Researcher: The target is a bacterial protein with an FkbM methyltransferase domain, shown here: MPTIKGALRRLKEAFQVACFPNKFYIYPKDKYLYHNLSYSQEGEDMMLARFFLEQTQGFYVDVGAHHPQRFSNTYYFYLKGWRGINIDAMPGSMENFNKLRPEDINLEFPISDSNQTLTYYEFNEPALNGFCEKTAHERDGLRHYKIIDEKKLITYTLAEILDKYLPLNQEIDFLNIDVEGLDCQVLKSNNWQKYRPKMVLIEDLNLSSLSCIEESTVAAFMNKQDYKLYGKSVCTLIFTAKS

The starting binder is a nanobody with this sequence: QVQLVESGGGPVEAGGSLRLSCAASGRTLSGYIMAWFRQAPGKEREFLSVLFWNSGSTSIADSVKGRFTMSRDPAKITVYLQMNGLKPEDTAVYYCAAADLFSVFYVLEPDEYDDWGQGTQVTVSS

Computed backbone of the complex, before any changes:
Amino acid sequence: MPTIKGALRRLKEAFQVACFPNKFYIYPKDKYLYHNLSYSQEGEDMMLARFFLEQTQGFYVDVGAHHPQRFSNTYYFYLKGWRGINIDAMPGSMENFNKLRPEDINLEFPISDSNQTLTYYEFNEPALNGFCEKTAHERDGLRHYKIIDEKKLITYTLAEILDKYLPLNQEIDFLNIDVEGLDCQVLKSNNWQKYRPKMVLIEDLNLSSLSCIEESTVAAFMNKQDYKLYGKSVCTLIFTAKS
Amino acid sequence: QVQLVESGGGPVEAGGSLRLSCAASGRTLSGYIMAWFRQAPGKEREFLSVLFWNSGSTSIADSVKGRFTMSRDPAKITVYLQMNGLKPEDTAVYYCAAADLFSVFYVLEPDEYDDWGQGTQVTVSS
């Protein structure tokens, strides 16, 4: 039979969940002993937490940040008091970042290997908006979907963004790159003589096996920048600067 | 704070060519973008082309692609618009614009550019 003490505990727990949803322990300790909360898609934030054990302050740069919390490699660190730069190309993408992560530097910039123009296709259905010309034209006129506007954005190199927005004398603890199809271009667009993150995370979907990882184009580029492979999740390579 | 002066406009027959110039002064253009716009009578300003000063790379509006080309001369601090195969609908006042690379988010929007020239008239007769 439920007890009055048990009912009062459930009410307290419901109140805590409603008022403090971001607390590490949302429920009583005995429910959540020995667990870790991860916001990353594949646990990359937990791998980084291991690398930065005992470091209470840090600075991240996230290229292709997308959402302030969902599948975020950085939100765990933000909750610990870390700060950083969040970059995404989608118009309006920083609205939620500015609300939920106002202490971060939240930037709406397309990143590429050079300055170019990039067409953003707007539909009468906003869920279809995007940068891919082929996809946009395949959908235009299909059923009721129609391109209603084509906006042109400027692309920037990562070096240009960091030159302008990185705080003076700020070291970068980790750089995350996850920009569907442009990861290599973004990687190459950094000034590796000037900006040397302690850790670099980059998505690589073309890896055939762990035994071939040192032969990847990304790994070869990072080795030339004096970085070594440190770890891998399912889709993410993690590099550390050589000592 | 960048001063822009357009030149090279005038009357031209359909099918003809013109080269517009925009001389910049008042500061260096490091980290700047330069653009050409035009405004036909009773119409809004229309984007034609953009040039990224540091690299010299350009992008051209689809409506004039293949006919118009943008270029620069760094020594003269000048950008050019080469216009070929001119049509009566190209009749407009042509404007040069400039802005810092980080001041422009939407390249096509005139109000995002900080500095403008006075314009030069191009009139294409049929």

Where do they meet, numbering sequentially along each chain?

Modeller: The site spans target strand residues, including F109, T117 and E150 to I154, loop residues such as N115 and Y156, and a helix bearing E160, I161, K164 and Y165. The nanobody's CDR2 lies around N115, while its CDR3 reaches the helix and runs alongside K151 to Y156. All structures and effects here come from computation, with nothing measured in an experiment.

Researcher: The starting design is our reference. What does L108Q do in CDR3?

Modeller: Predicted binding is stronger. Leucine only rests against target K152. Glutamine keeps that contact, adds K151 and hydrogen bonds to the backbone of E150 and K152. Its amide probably suits the exposed polar groups of this strand. This design becomes the reference.

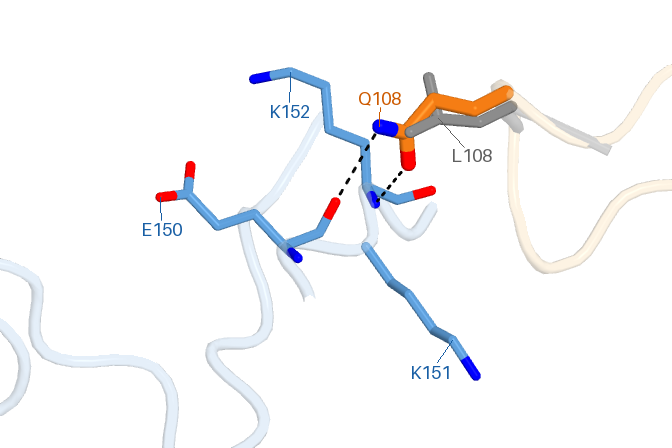
L108Q beside target E150, K151 and K152, with the old side chain in gray, the new one in orange and target residues in blue. Only one of the repeated predictions is pictured each time, with dashes for its possible hydrogen bonds; the discussion ignores those that don't recur across predictions.

Researcher: What about F52S in CDR2?

Modeller: Predicted binding is much weaker, and the design has no reliable placement on the target. In the reference, the phenylalanine ring covers target N115, Q116, T117 and I154. Serine is presumably too small to replace that surface, so F52 stays.

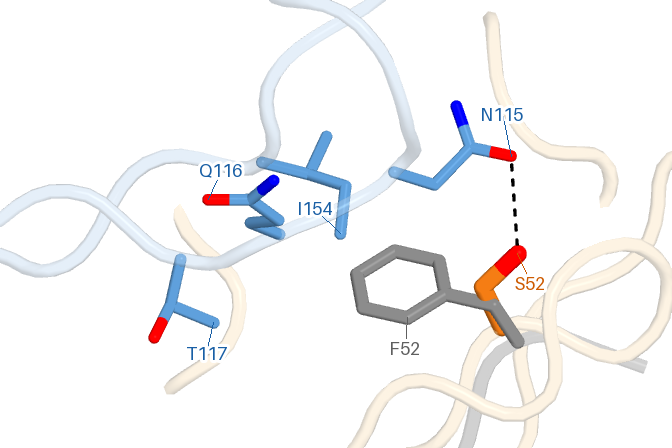
F52S with target N115, Q116, T117 and I154.

Researcher: How does S57N/P110A fare?

Modeller: The pair is predicted to stabilize the complex and is carried into the reference. Serine 57 already hydrogen bonds to the backbone of target N115. Asparagine keeps that bond and also reaches target S114. Binder S55 gains a bond to the N115 backbone, while binder Q108 loses touch with target K151. Position 110 has no consistent target contact as either residue. The richer polar network is a plausible cause, but this design cannot separate the two substitutions.

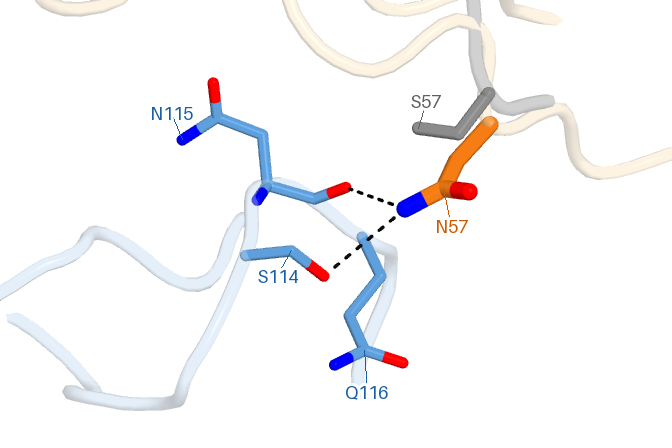
S57N with target S114, N115 and Q116.

Researcher: And adding a hydroxyl with F102Y?

Modeller: Predicted binding is sharply reduced. Binder F102 nestles among target F109, Y156, E160, I161, K164 and Y165. Tyrosine retains F109, Y156 and K164 but loses the rest of the helix, and binder Q108 regaining target K151 does not make up for it. The hydroxyl may be too bulky or too costly to bury in this largely nonpolar pocket. The reference keeps F102.

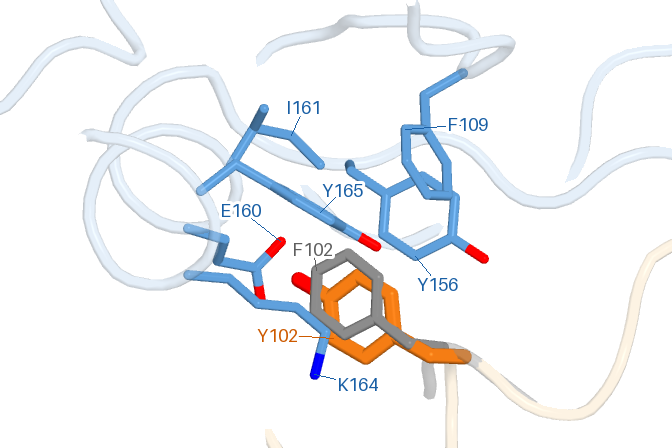
F102Y with target F109, Y156, E160, I161, K164 and Y165.

Researcher: What happens with N57M?

Modeller: It is predicted to destabilize the complex, so N57 remains. Methionine only grazes target N115, and the hydrogen bonds to S114 and the N115 backbone disappear. Binder F105 picks up a contact with target E108, but a thioether seems a poor replacement for an amide beside this polar loop.

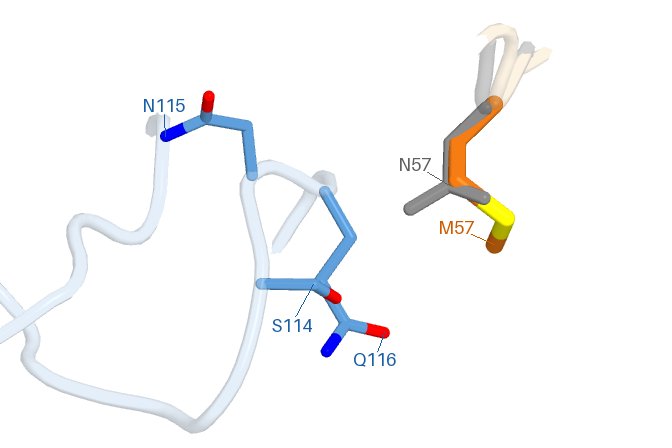
N57M with target S114, N115 and Q116.

Researcher: Does D114A in CDR3 make a difference?

Modeller: Predicted binding is essentially unchanged. Neither aspartate nor alanine at binder position 114 contacts the target consistently, which probably explains why removing the charge matters so little. The reference stays as it is.

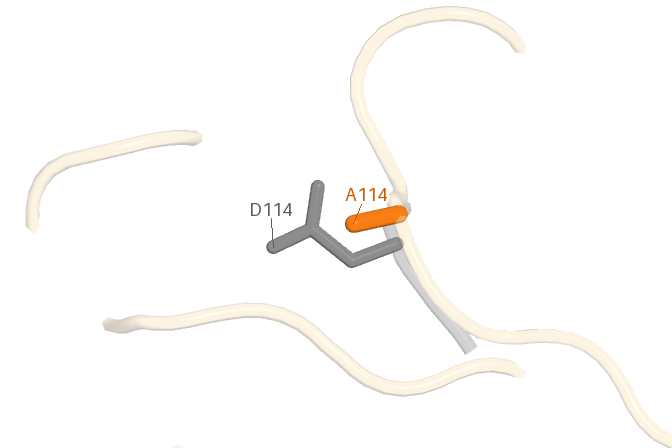
D114A, with no target residue close enough to be drawn.

Researcher: What does L101I give?

Modeller: Predicted binding is about the same, and leucine is retained. Both isomers lie against target N115, I154 and Y156, and both hydrogen bond to Y156 through their own backbone. The position appears to tolerate a shift in branching when size and hydrophobicity are preserved.

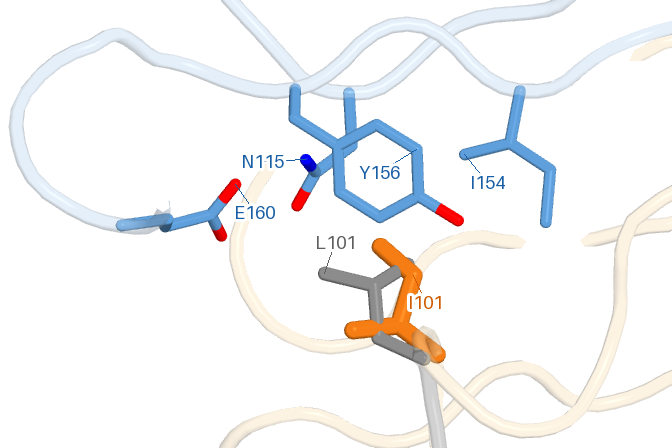
L101I with target N115, I154, Y156 and E160.

Researcher: And V104M/V107W together?

Modeller: Predicted binding is far weaker, with no trustworthy model of the complex. In the reference, both valines touch target I154. The backbone of V104 bonds to target Y156, while V107 also contacts target T117 and K152 and pairs backbone to backbone with K152. Larger side chains could push the loop away from these partners, though either substitution or both could be responsible. Neither is kept.

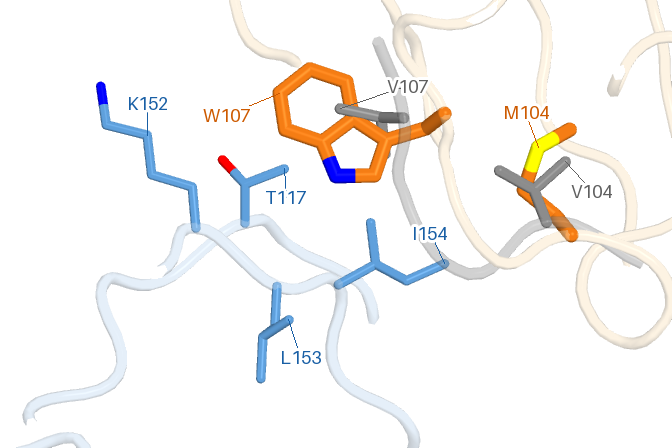
V104M/V107W with target T117, K152, L153 and I154.

Researcher: What if Q108L restores the original leucine?

Modeller: Predicted binding is reduced. Leucine still touches target K152 but cannot make glutamine's hydrogen bond to its backbone, and binder S55 also loses its bond to target N115. The comparison favors glutamine in both directions, supporting a role for the amide, and Q108 stays.

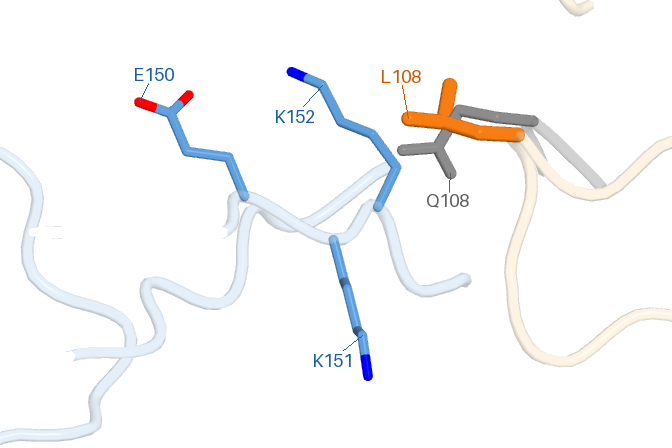
Q108L with target E150, K151 and K152.

Researcher: How about V107Y?

Modeller: This substitution is predicted to destabilize the complex greatly, leaving its arrangement uncertain. Valine fits against target T117, K152 and I154, right where the two backbones pair. An aromatic ring probably lacks room there. That would also fit the tryptophan design, although it does not clear V104M. The reference is unchanged.

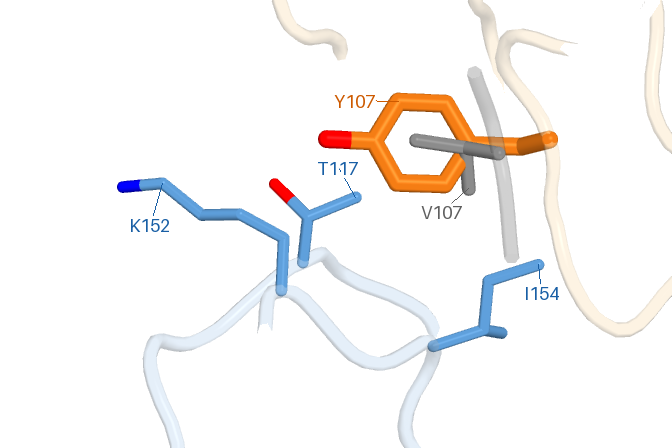
V107Y with target T117, K152 and I154.

Researcher: What comes of N57L?

Modeller: Predicted binding is weaker, so asparagine stays. Leucine is similar in size but merely brushes target S114 and N115, without hydrogen bonding to either. Binder S55 loses its bond to the N115 backbone too. Together with methionine, this suggests that position 57 contributes through polar groups more than bulk.

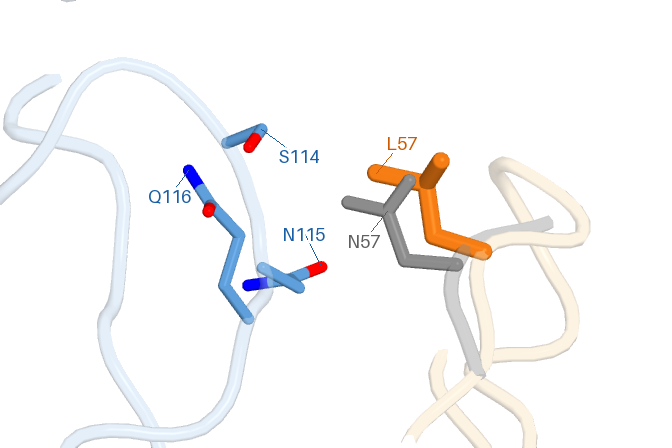
N57L with target S114, N115 and Q116.

Researcher: And the combination N57G/L101Y?

Modeller: Predicted binding is greatly reduced, and no dependable binding geometry emerges. Glycine removes the amide that bonds to target S114 and N115, while tyrosine puts a large ring where leucine fits against target N115, I154 and Y156. Lost bonds and crowding are both plausible, but their shares are unknown. Both substitutions are dropped.

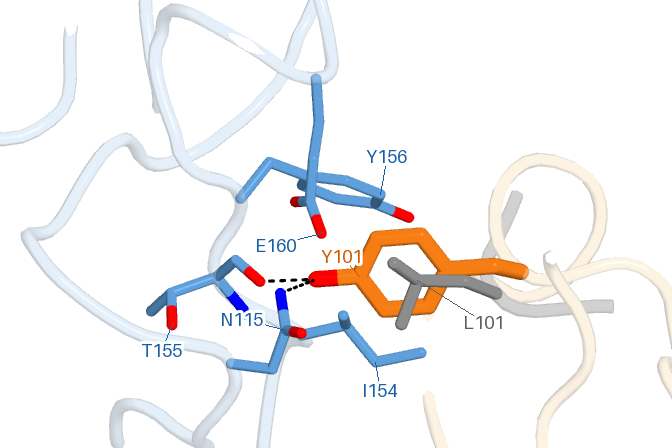
L101Y with target N115, I154, T155, Y156 and E160.

Researcher: What does V107A do?

Modeller: It is predicted to destabilize the complex. Alanine preserves the backbone pairing with target K152 but gives up the side-chain contacts with T117, K152 and I154. In the binder, F52 also loses target T117, L101 loses target I154, and S55 loses its bond to target N115. A new backbone bond from binder F105 to I154 and a contact from Q108 to target K151 do not compensate. Valine stays, apparently filling a space that alanine leaves partly empty and aromatic rings overfill.

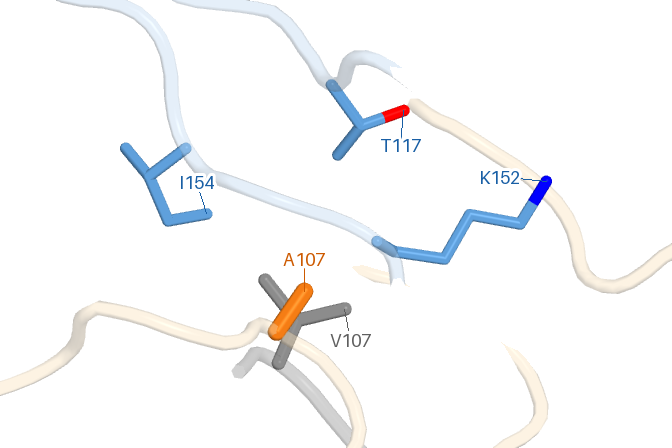
V107A with target T117, K152 and I154.

Researcher: How does F52L compare with the reference?

Modeller: Predicted binding is much weaker. Leucine still touches target N115, Q116 and I154, but no longer T117. Binder S59 loses its hydrogen bond to T117, V107 loses contact with it, and N57 loses its bond to target S114. Added contacts from binder S55 to N115 and Q108 to target K151 do not offset this. Taken with the serine design, it suggests that the broad ring supports the surrounding interface in a way smaller residues cannot. F52 is retained.

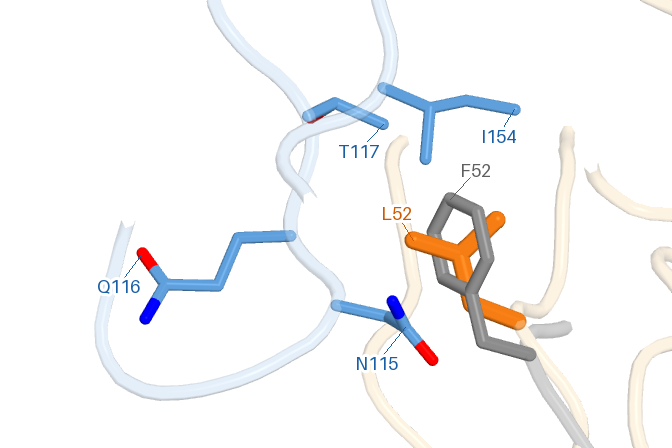
F52L with target N115, Q116, T117 and I154.

Researcher: What about N54L/V104F?

Modeller: The pair is predicted to destabilize the complex severely, and its position on the target is unresolved. In the reference, binder N54 only skims target N115 and E160, while V104 sits against target I154 and bonds through its backbone to Y156. Phenylalanine might crowd that spot, or leucine might disturb CDR2. Neither is tested alone, so the cause stays open, and neither is kept.

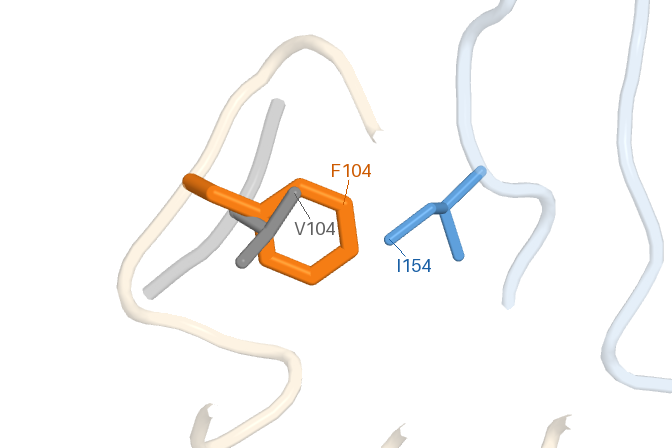
V104F near target I154, with the variant laid onto the earlier design's pose.

Researcher: And Y106D?

Modeller: Predicted binding is improved, making this the new reference. Tyrosine lies against target K151 and L153. Aspartate gives up L153, keeps K151 and hydrogen bonds to the backbone of K152. Binder F105 gains contacts with target P91 and K151, while Q108 loses its own bond to the K152 backbone. The new hydrogen bond and the added F105 packing may both help, as may a negative charge near the lysines, although no salt bridge is evident.

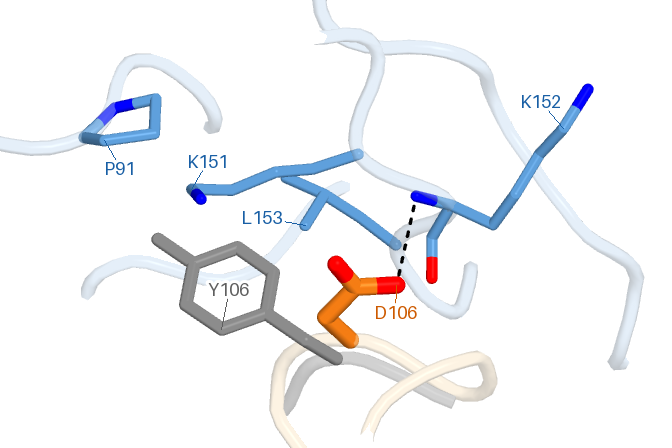
Y106D with target P91, K151, K152 and L153.

Researcher: Which design is best overall?

Modeller: That last one, carrying S57N/Y106D/L108Q/P110A. Its predicted binding is much stronger than that of the start, and its interface is modelled with confidence. Its sequence is: QVQLVESGGGPVEAGGSLRLSCAASGRTLSGYIMAWFRQAPGKEREFLSVLFWNSGNTSIADSVKGRFTMSRDPAKITVYLQMNGLKPEDTAVYYCAAADLFSVFDVQEADEYDDWGQGTQVTVSS

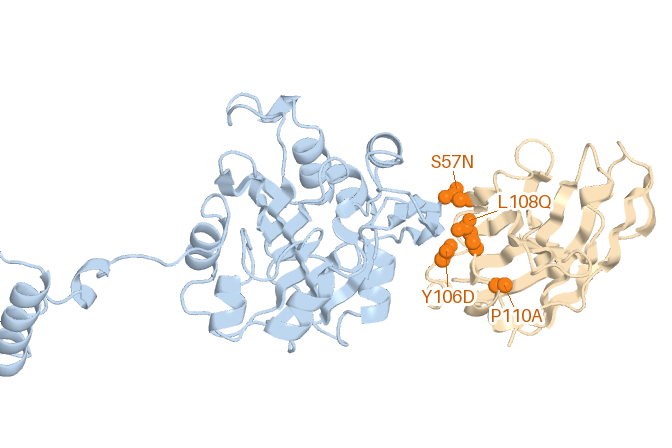
The whole final complex, with the target in pale blue, the binder in pale orange and side chains that differ from the start as orange spheres.

Researcher: So what does this target want from a binder?

Modeller: The predictions favor closely fitted nonpolar side chains flanked by hydrogen bonding groups. The fitted set is phenylalanine at binder 52 over target N115 to T117 and I154, phenylalanine at 102 between target F109, Y156 and the helix, valine at 107 beside the paired backbones, and leucine or isoleucine at 101. On the polar side, they favor asparagine at binder 57 for target S114 and N115, and aspartate at 106 and glutamine at 108 for the backbone of target E150 to K152. Binder S55, S59 and F105 add contacts but are not varied.

They disfavor shrinking 52, adding a hydroxyl at 102, alanine or an aromatic ring at 107, and nonpolar replacements at 57 or 108. Larger residues at 101 and 104 call for caution, though that evidence comes only from paired substitutions.